The site posed a mixed chemical problem: hydrophobic side chains lay among acidic and polar ones on a largely helical surface, so a binder had to cover the former without stranding the latter away from water. The target was a kinesin light chain, possibly a single domain of it, from an unclassified Pseudogymnoascus, and the binder was a nanobody. All structures and changes in binding were computed, not measured.

Target sequence: MANLAATWSQQGRYNKAEQLELQVLDLQKSVLGEKHPDTILAMANLAATYFVQQRYNEAEKLGVDVLSLYQEVLGDKHPDTISAREILMATYKKLGRYDEAKKLESQS

Starting nanobody: QVQLVESGGALVQPGGSLRLSCAASGFIFIILTSRWYRQAPGKEREWVAGMFGLAGFPSYEDSVKGRFTISRDDARNTVYLQMNSLKPEDTAVYYCNVHGFRDYWGQGTQVTVSS

Computed backbone of the complex, before any changes:
């Protein structure tokens, strides 16, 4: 019972996180544009929240876009690009797509 | 006015441990990403660790993986860096960076690893 109640409370925090991150993303898109590094960071943060919520298909779809945009805007060596690659690799592993995770690692 | 204050830097022997803290004073509307950087004398500032999203996904520079752990206490608006198995090469000023709508930087805390 205590572990279930703690898990339930954590899920509520993640749902709140998703709601806030969606609002930030919508605002940053409208103010800064879709390719601005801060807008891409908002997308990355949302993908991380989907991952923690175990919504791996949603995390993967957003994570692919995030990694592509960061590679274009910041380059492969930038810390944010590295973090985005790690989130997407973790997402592929959770989906059982281990060959795709290895491909990302070799491209770093 | 918002300020980040790092603390916990000290002189330690090789193999020792330290926990750095980065506490926000003032109002930060939202913290989406937290990072630690370090700068050794005569070197460029380098990224050490980051934490993505309100849910907190951690990422690390290769040389600190397995030794350092980034964490966050959202209730206290505080970011931590637990540093274990410290080496002389870890000697640096450590800086906290947080990002939401704006970047905020701390003034740094000195870590010295020396026998």

Residues were numbered sequentially along each chain, not by an antibody scheme. In the starting model, the nanobody's CDR2 loop lay across target residues including A17, N45, F51 and I87, while CDR1 and CDR3 met target L41. Binder R35 and K65 formed salt bridges with target D80 and E86, respectively. Every edit was made in the binder, and each design was compared with its parent, the best design up to that point.

## Design 1: L32Q, F52M

L32Q and F52M together were predicted to make the nanobody a tighter binder. In CDR1, L32 had only grazed the target, whereas Q32 packed against target L41 and made a backbone hydrogen bond with N45. In CDR2, the flexible methionine kept target S83 and I87, exchanging L41 and D80 for A44. Nearby, binder L54 lost its backbone hydrogen bond with target E21, and binder A55 moved from target Y14 and T49 to A48. Neither edit could be credited alone. This design became the parent.

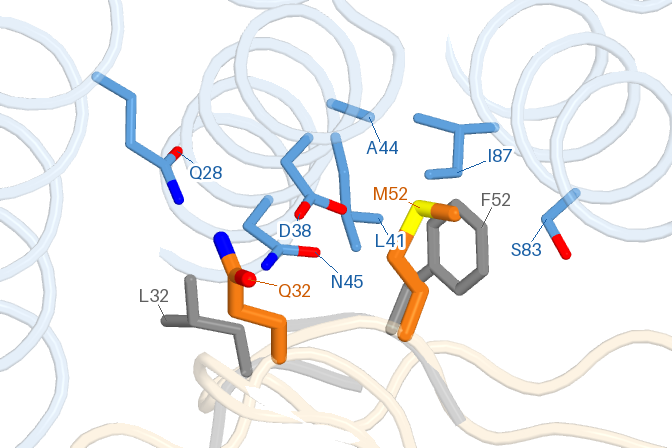
F52M and L32Q near target L41, A44, N45 and S83, with old side chains in gray, new ones in orange and target residues in blue. The close-ups each come from a single predicted structure, whose polar contacts are dashed; the description keeps to bonds found in a majority of the models.

## Design 2: F29Y, I31F, A55L, F57L

In the presence of F29Y, I31F, A55L and F57L, predicted binding was greatly diminished, and no reliable complex emerged. Binder F29 and I31 had made no stable target contact, but A55 had rested against target A48 and V52, and F57 against F51, E86, I87 and A90. Crowding at position 55 or reshaping at 57 may have disturbed the fit. The parent was retained.

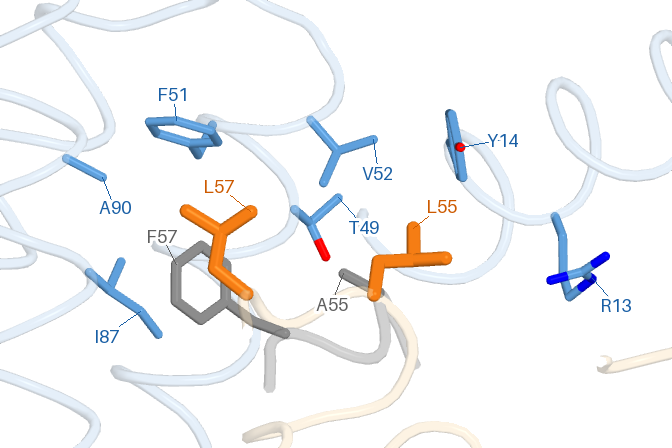
F57L and A55L near target Y14, F51, V52 and I87.

## Design 3: F57Y

Relative to the parent, F57Y sharply weakened the modelled association. Tyrosine touched the same target residues, F51, E86, I87 and A90, but the nanobody shifted and its T33 lost target L41. The only chemical difference was a hydroxyl, which suggested that this mostly nonpolar patch accommodated the added polar group poorly. The edit was discarded.

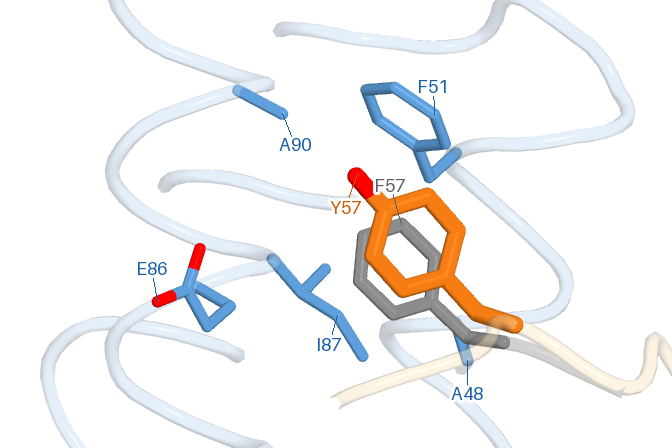
F57Y among target F51, E86, I87 and A90.

## Design 4: A55S

Once A55S was made, the nanobody was expected to grip the target more loosely. Serine kept target A48 and V52 and added T49, and binder D74 gained a salt bridge with target R13. However, the pose moved and binder T33 again left target L41. Burying a hydroxyl with no evident hydrogen-bond partner may have outweighed the new contacts. A55 was kept.

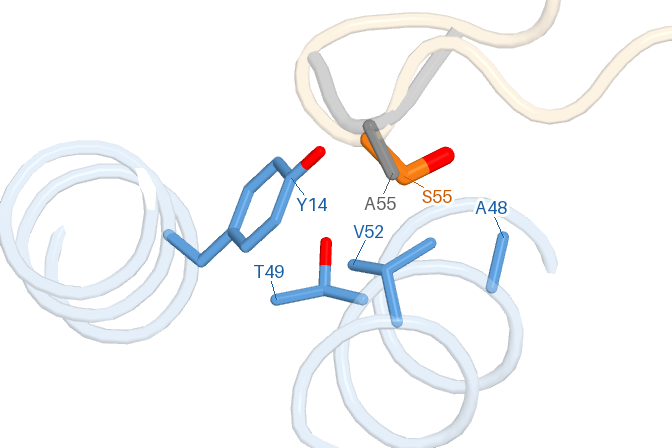
A55S beside target A48, T49 and V52.

## Design 5: G53V

Under G53V, predicted binding was much worse, and the nanobody could not be placed with confidence. In the parent, G53 had made a backbone hydrogen bond with target N45. Glycine allows close approach and backbone angles that a branched residue resists, so valine probably crowded the helix or distorted CDR2. The parent was unchanged.

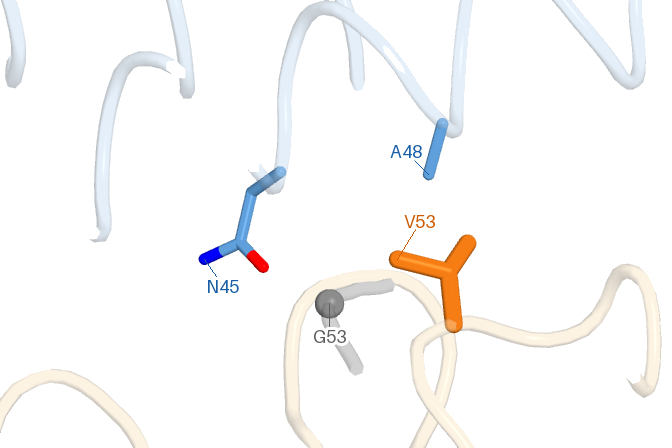
G53V next to target N45 and A48.

## Design 6: R35N, M52Y

R35N with M52Y made for a far looser binder in the prediction, with no dependable binding geometry. The short, neutral asparagine could not reproduce the salt bridge from binder R35 to target D80. Tyrosine also put a rigid, polar ring where methionine had fitted against target A44, S83 and I87. Either could have been responsible, and both were dropped.

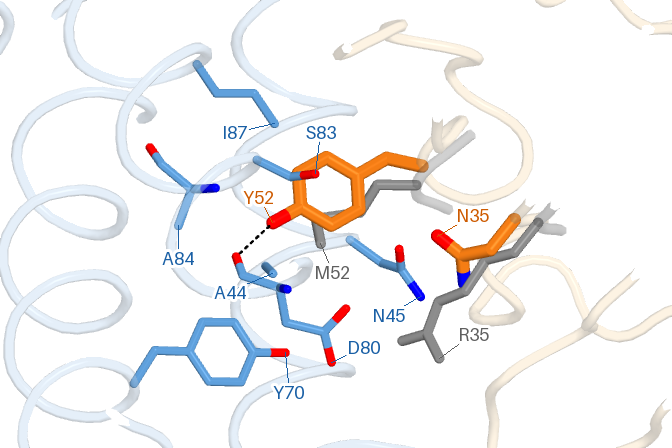
M52Y and R35N near target A44, Y70, D80, S83 and I87.

## Design 7: R35Y, A55V

With R35Y and A55V present, computed binding appeared diminished. Y35 packed against target P79 and replaced the D80 salt bridge with a hydrogen bond, while V55 added target Y14 and T49. In the shifted pose, binder Y37 reached target P79 and binder H99 bonded to D80, but binder T33 lost target L41 and binder R72 approached the like-charged target R13. The added contacts apparently did not repay the less favorable electrostatics. Neither edit was kept.

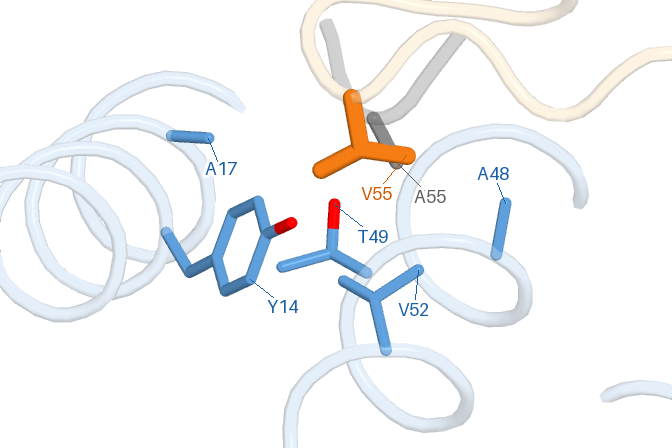
A55V against target Y14, A48, T49 and V52.

## Design 8: I28G, R35I, L54S, F101Y

Compared with the parent, I28G, R35I, L54S and F101Y greatly weakened the predicted association, leaving the pose undetermined. Binder I28 and F101 had lacked persistent contacts in this parent. R35I removed the charge paired with target D80, and L54S removed the leucine lying against target A17. These two were the likelier causes, although neither was isolated. The parent stood.

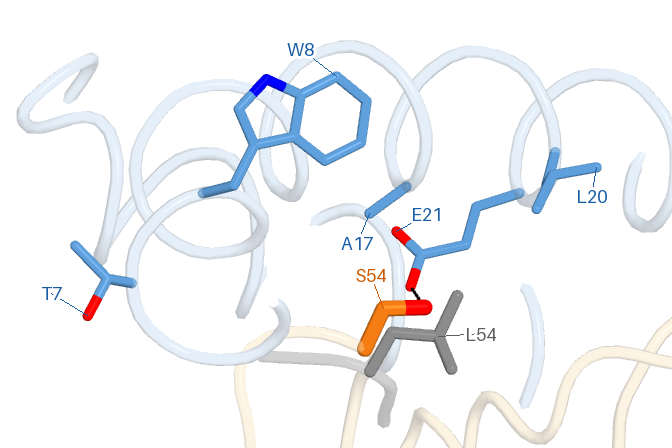
L54S near target A17, L20 and E21.

## Design 9: F29W, L54E

After F29W and L54E, the expected grip on the target was much looser. Position 29 still made no lasting contact, and E54 still touched target A17, but the nanobody moved and its T33 lost target L41. These contacts did little to explain so large a loss. A carboxylate beside nonpolar A17 and near target E21 was one plausible cause. Both edits were discarded.

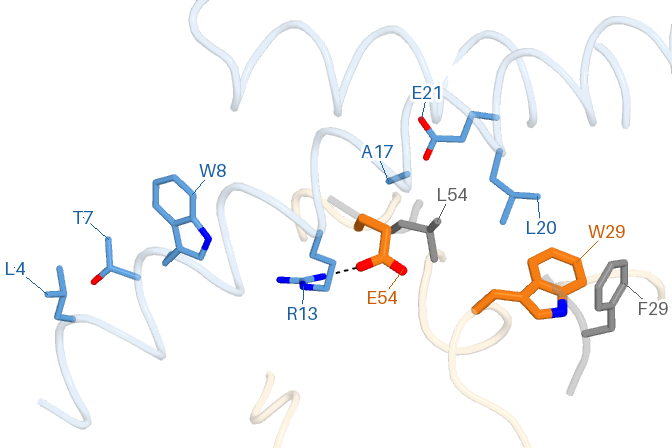
L54E and F29W near target W8, A17, L20 and E21.

## Design 10: I31V, R35A

Under I31V and R35A, modelled binding was far worse, and no credible arrangement of the chains was found. I31V trimmed a side chain that had no consistent target contact, whereas R35A removed the salt bridge to target D80. The lost charge was the more likely cause, consistent with the earlier designs that replaced R35. The parent was retained.

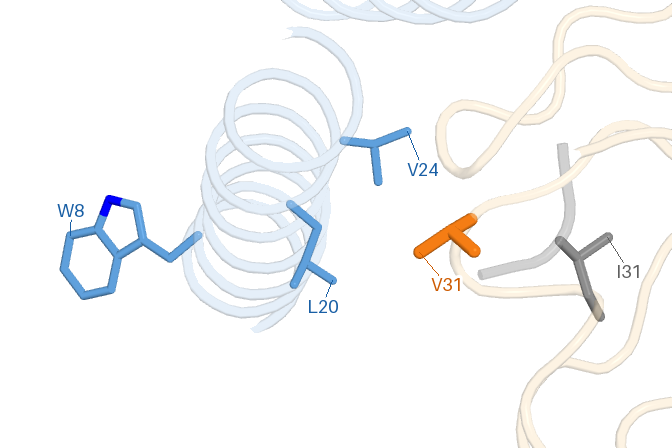
I31V near target W8, L20 and V24.

## Design 11: T33R

T33R was predicted to make the nanobody a tighter binder than its parent. Threonine had packed against target L41; arginine preserved that contact and added a salt bridge to target D80, alongside the one from binder R35. Its long aliphatic stem and charged tip appeared well suited to a place where a leucine lay near an acid. This design became the parent.

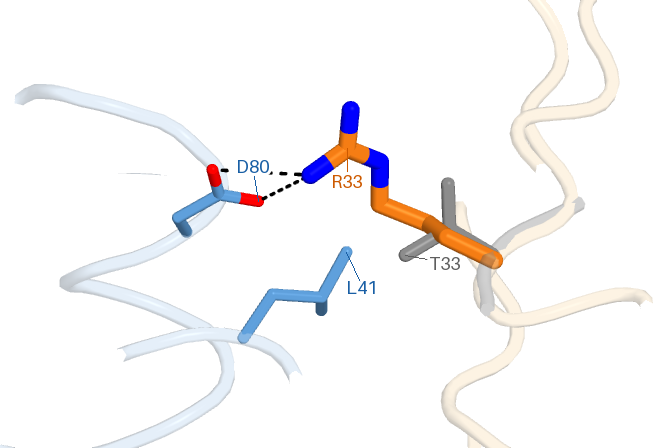
T33R with target L41 and D80.

## Design 12: F57I

In the presence of F57I, predicted binding was reduced. Isoleucine kept target F51, E86 and I87 but no longer reached A90. The pose shifted, separating binder M52 from target L41 and breaking a hydrogen bond that binder H99 had made with target D38 in this parent. In this setting, the shorter side chain seemed to fill the patch less well. The edit was not adopted.

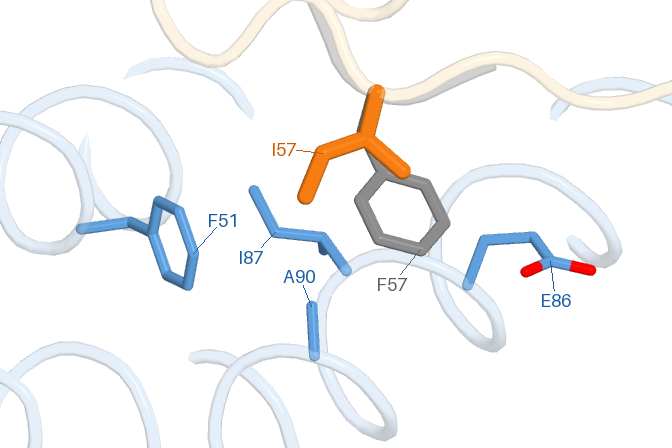
F57I with target F51, E86, I87 and A90, the old binder laid onto the new pose.

## Design 13: R35F, L54R, F57R, S59E

Relative to the parent, R35F, L54R, F57R and S59E severely weakened the computed association, and no trustworthy pose resulted. The edits removed a salt bridge to target D80 and placed charges where hydrophobic side chains had met target A17 and the F51 patch. They also replaced binder S59, which had hydrogen-bonded to target S83, with an acid near target E86. Any of these could have contributed, and none was kept.

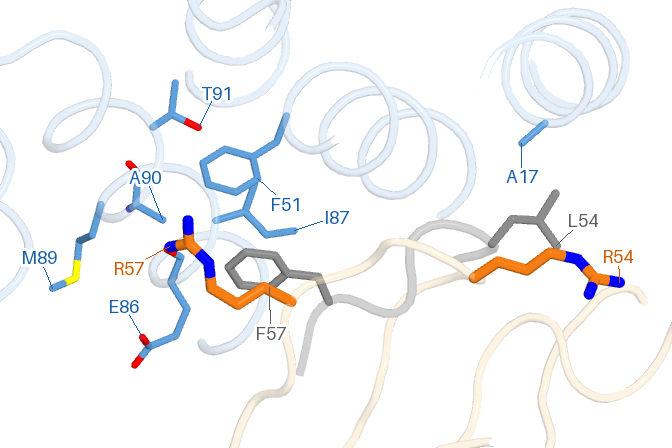
L54R and F57R near target A17, F51, E86 and I87, the variant laid onto the earlier design's pose.

## Design 14: R33E, G53S

Once R33E and G53S were made, the nanobody was expected to hold the target far more loosely, and its position became uncertain. R33E turned a salt-bridge partner of target D80 into a like charge. G53S added a side chain where the backbone had bonded to target N45. Repulsion and crowding were both plausible, and the parent was unchanged.

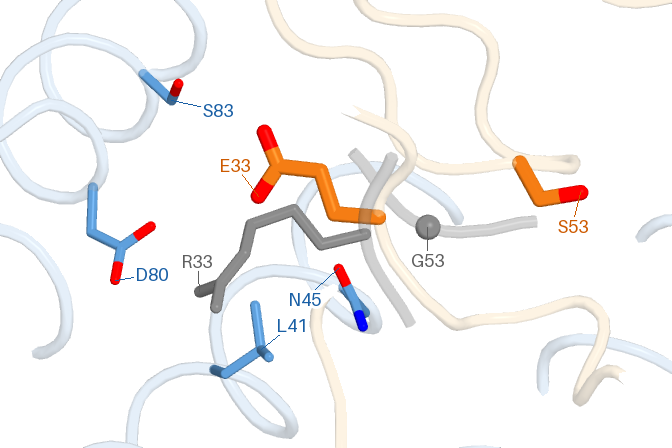
R33E and G53S near target L41, N45 and D80, the variant laid onto the earlier design's pose.

## Design 15: R33P

Under R33P, predicted binding was much worse. Proline still touched target L41 but gave up the salt bridge to D80, and as the pose moved, binder M52 lost target L41. Proline also lacks a backbone NH and restricts the chain, so distortion of CDR1 may have compounded the loss of charge. R33 was kept.

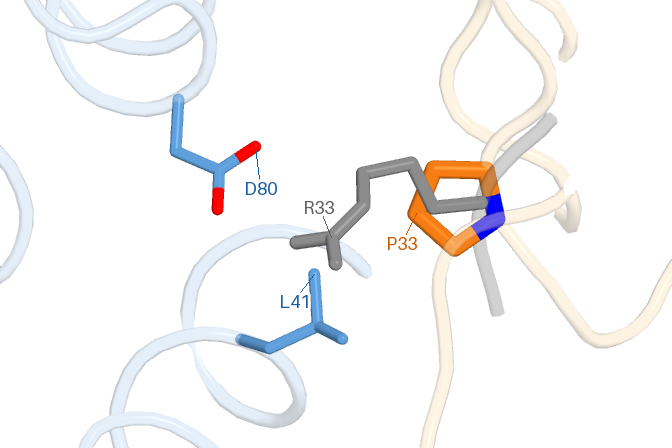
R33P with target L41 and D80.

## Design 16: M52I, F57I, P58G, F101G

M52I, F57I, P58G and F101G together were predicted to yield a far tighter binder. I52 kept the parent's contacts with target L41 and A44 and exchanged N45 for S83. I57 covered target F51, E86, I87 and, this time, A90, while G58 only brushed E86. Binder A55 gained target F51, and binder S59 gained I82. In CDR3, G101 gave up this parent's contact with target V24, and H99 lost its bond to target D38.

Because F57I alone had been unfavorable, its effect evidently depended on context or was outweighed by the other edits. Replacing rigid proline with glycine may have let CDR2 settle around the two isoleucines, but no design tested that separately. This design became the parent.

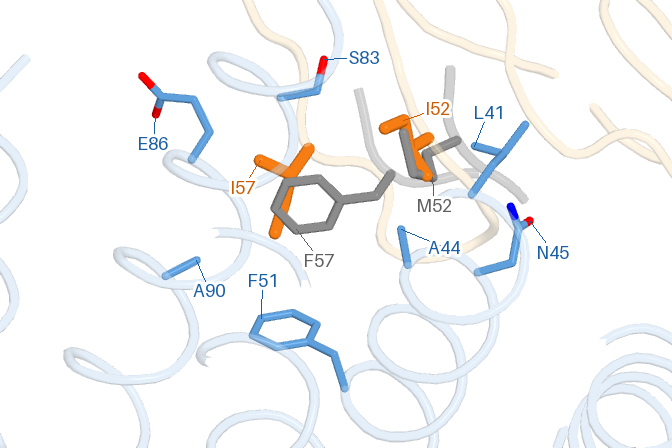
M52I and F57I near target L41, A44, F51, S83 and A90.

## Design 17: F29S, R33P, I52F, G58E

With F29S, R33P, I52F and G58E, modelled binding appeared greatly diminished. S29 lost the contact that F29 had made with target L20 in this parent. P33 lost target D80 and scarcely met L41. Binder I30 also left target L20, and binder Q32 lost target L41 and its bond with N45. F52 added target I87, while E58 only skimmed E86. The broad retreat of CDR1 was the likeliest explanation, in line with the effect of R33P alone. All four edits were dropped.

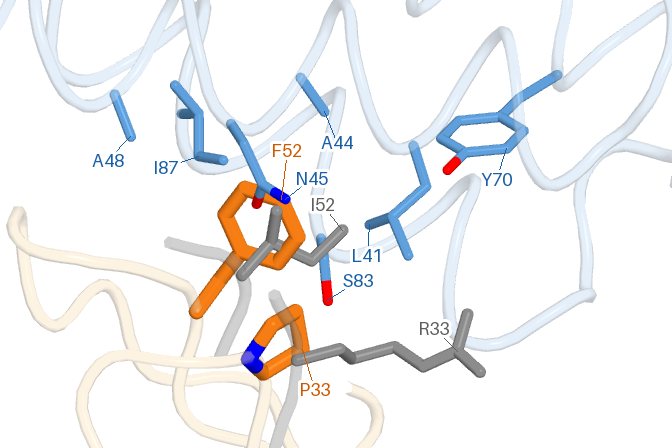
I52F and R33P near target L41, A44, S83 and I87.

## Design 18: I52F, H99Y

Against the parent, I52F and H99Y greatly weakened the predicted association. F52 added target Y70, D80, A84 and I87, and Y99 kept target L41 while hydrogen-bonding to D38. Binder G53 bonded to target N45 and binder S59 touched E86, but binder R33 no longer packed against target D80. The contacts, mostly gains, did not explain the outcome, although the larger rings may have crowded the region around D80. The parent was retained.

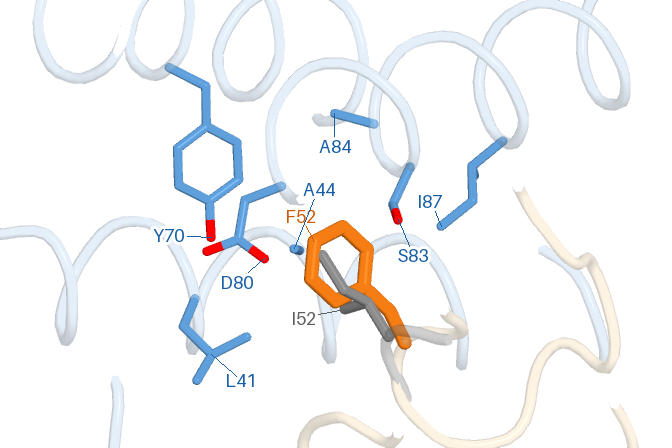
I52F among target L41, A44, Y70, D80 and I87.

## Design 19: I30M, S59L

After I30M and S59L, the expected grip was far looser, and no convincing complex formed. Binder I30 had packed against target L20, and S59 had fitted against target I82 and S83, hydrogen-bonding to the latter. Leucine removed that hydroxyl and added bulk, a plausible cause, though I30M could not be excluded. Neither edit was kept.

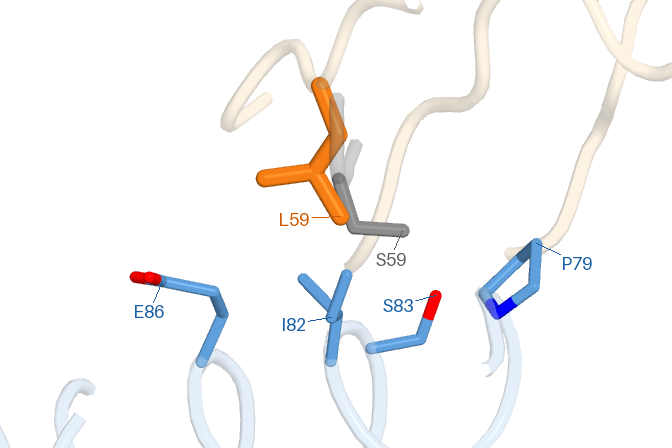
S59L near target P79, I82, S83 and E86.

## What the predictions favored

Design 16 was the best overall and was predicted to bind far better than the starting nanobody, from which it differed by L32Q, T33R, F52I, F57I, P58G and F101G.

Final sequence: QVQLVESGGALVQPGGSLRLSCAASGFIFIIQRSRWYRQAPGKEREWVAGMIGLAGIGSYEDSVKGRFTISRDDARNTVYLQMNSLKPEDTAVYYCNVHGGRDYWGQGTQVTVSS

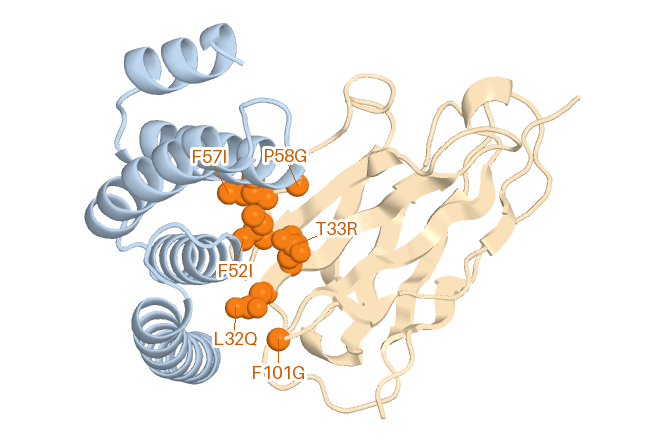
The whole final complex, with the target in pale blue, the binder in pale orange and side chains that differ from the start as orange spheres.

The predictions favored positive charge facing target D80, supplied by binder R33 and R35. T33R was the only edit to improve predicted binding alone, and every design that replaced R35 fared worse, though always with other edits present. Around this center, binder Q32, R33, I52 and H99 covered target L41, and Q32 made a backbone hydrogen bond with target N45.

In CDR2, the favored combination was isoleucine at 52 against target L41, A44 and S83, isoleucine at 57 against target F51, E86, I87 and A90, and glycine at 58. Small residues suited the closely fitting positions: glycine at 53, alanine at 55 against target A48 and F51, and serine at 59 bonded to target S83. At the edges, hydrophobic binder F29 and I30 met target L20, binder L54 met Y14, and framework W47 met P79 and I82, while binder K65 paired with target E86.

Single edits argued against proline at 33, valine at 53, serine at 55 and tyrosine at 57. Combined edits cast more tentative doubt on an acid at 33, charge at 54 or 57, and extra bulk at 55 or 59. Overall, the predictions favored a close nonpolar fit anchored by charge at target D80 over simply adding contacts.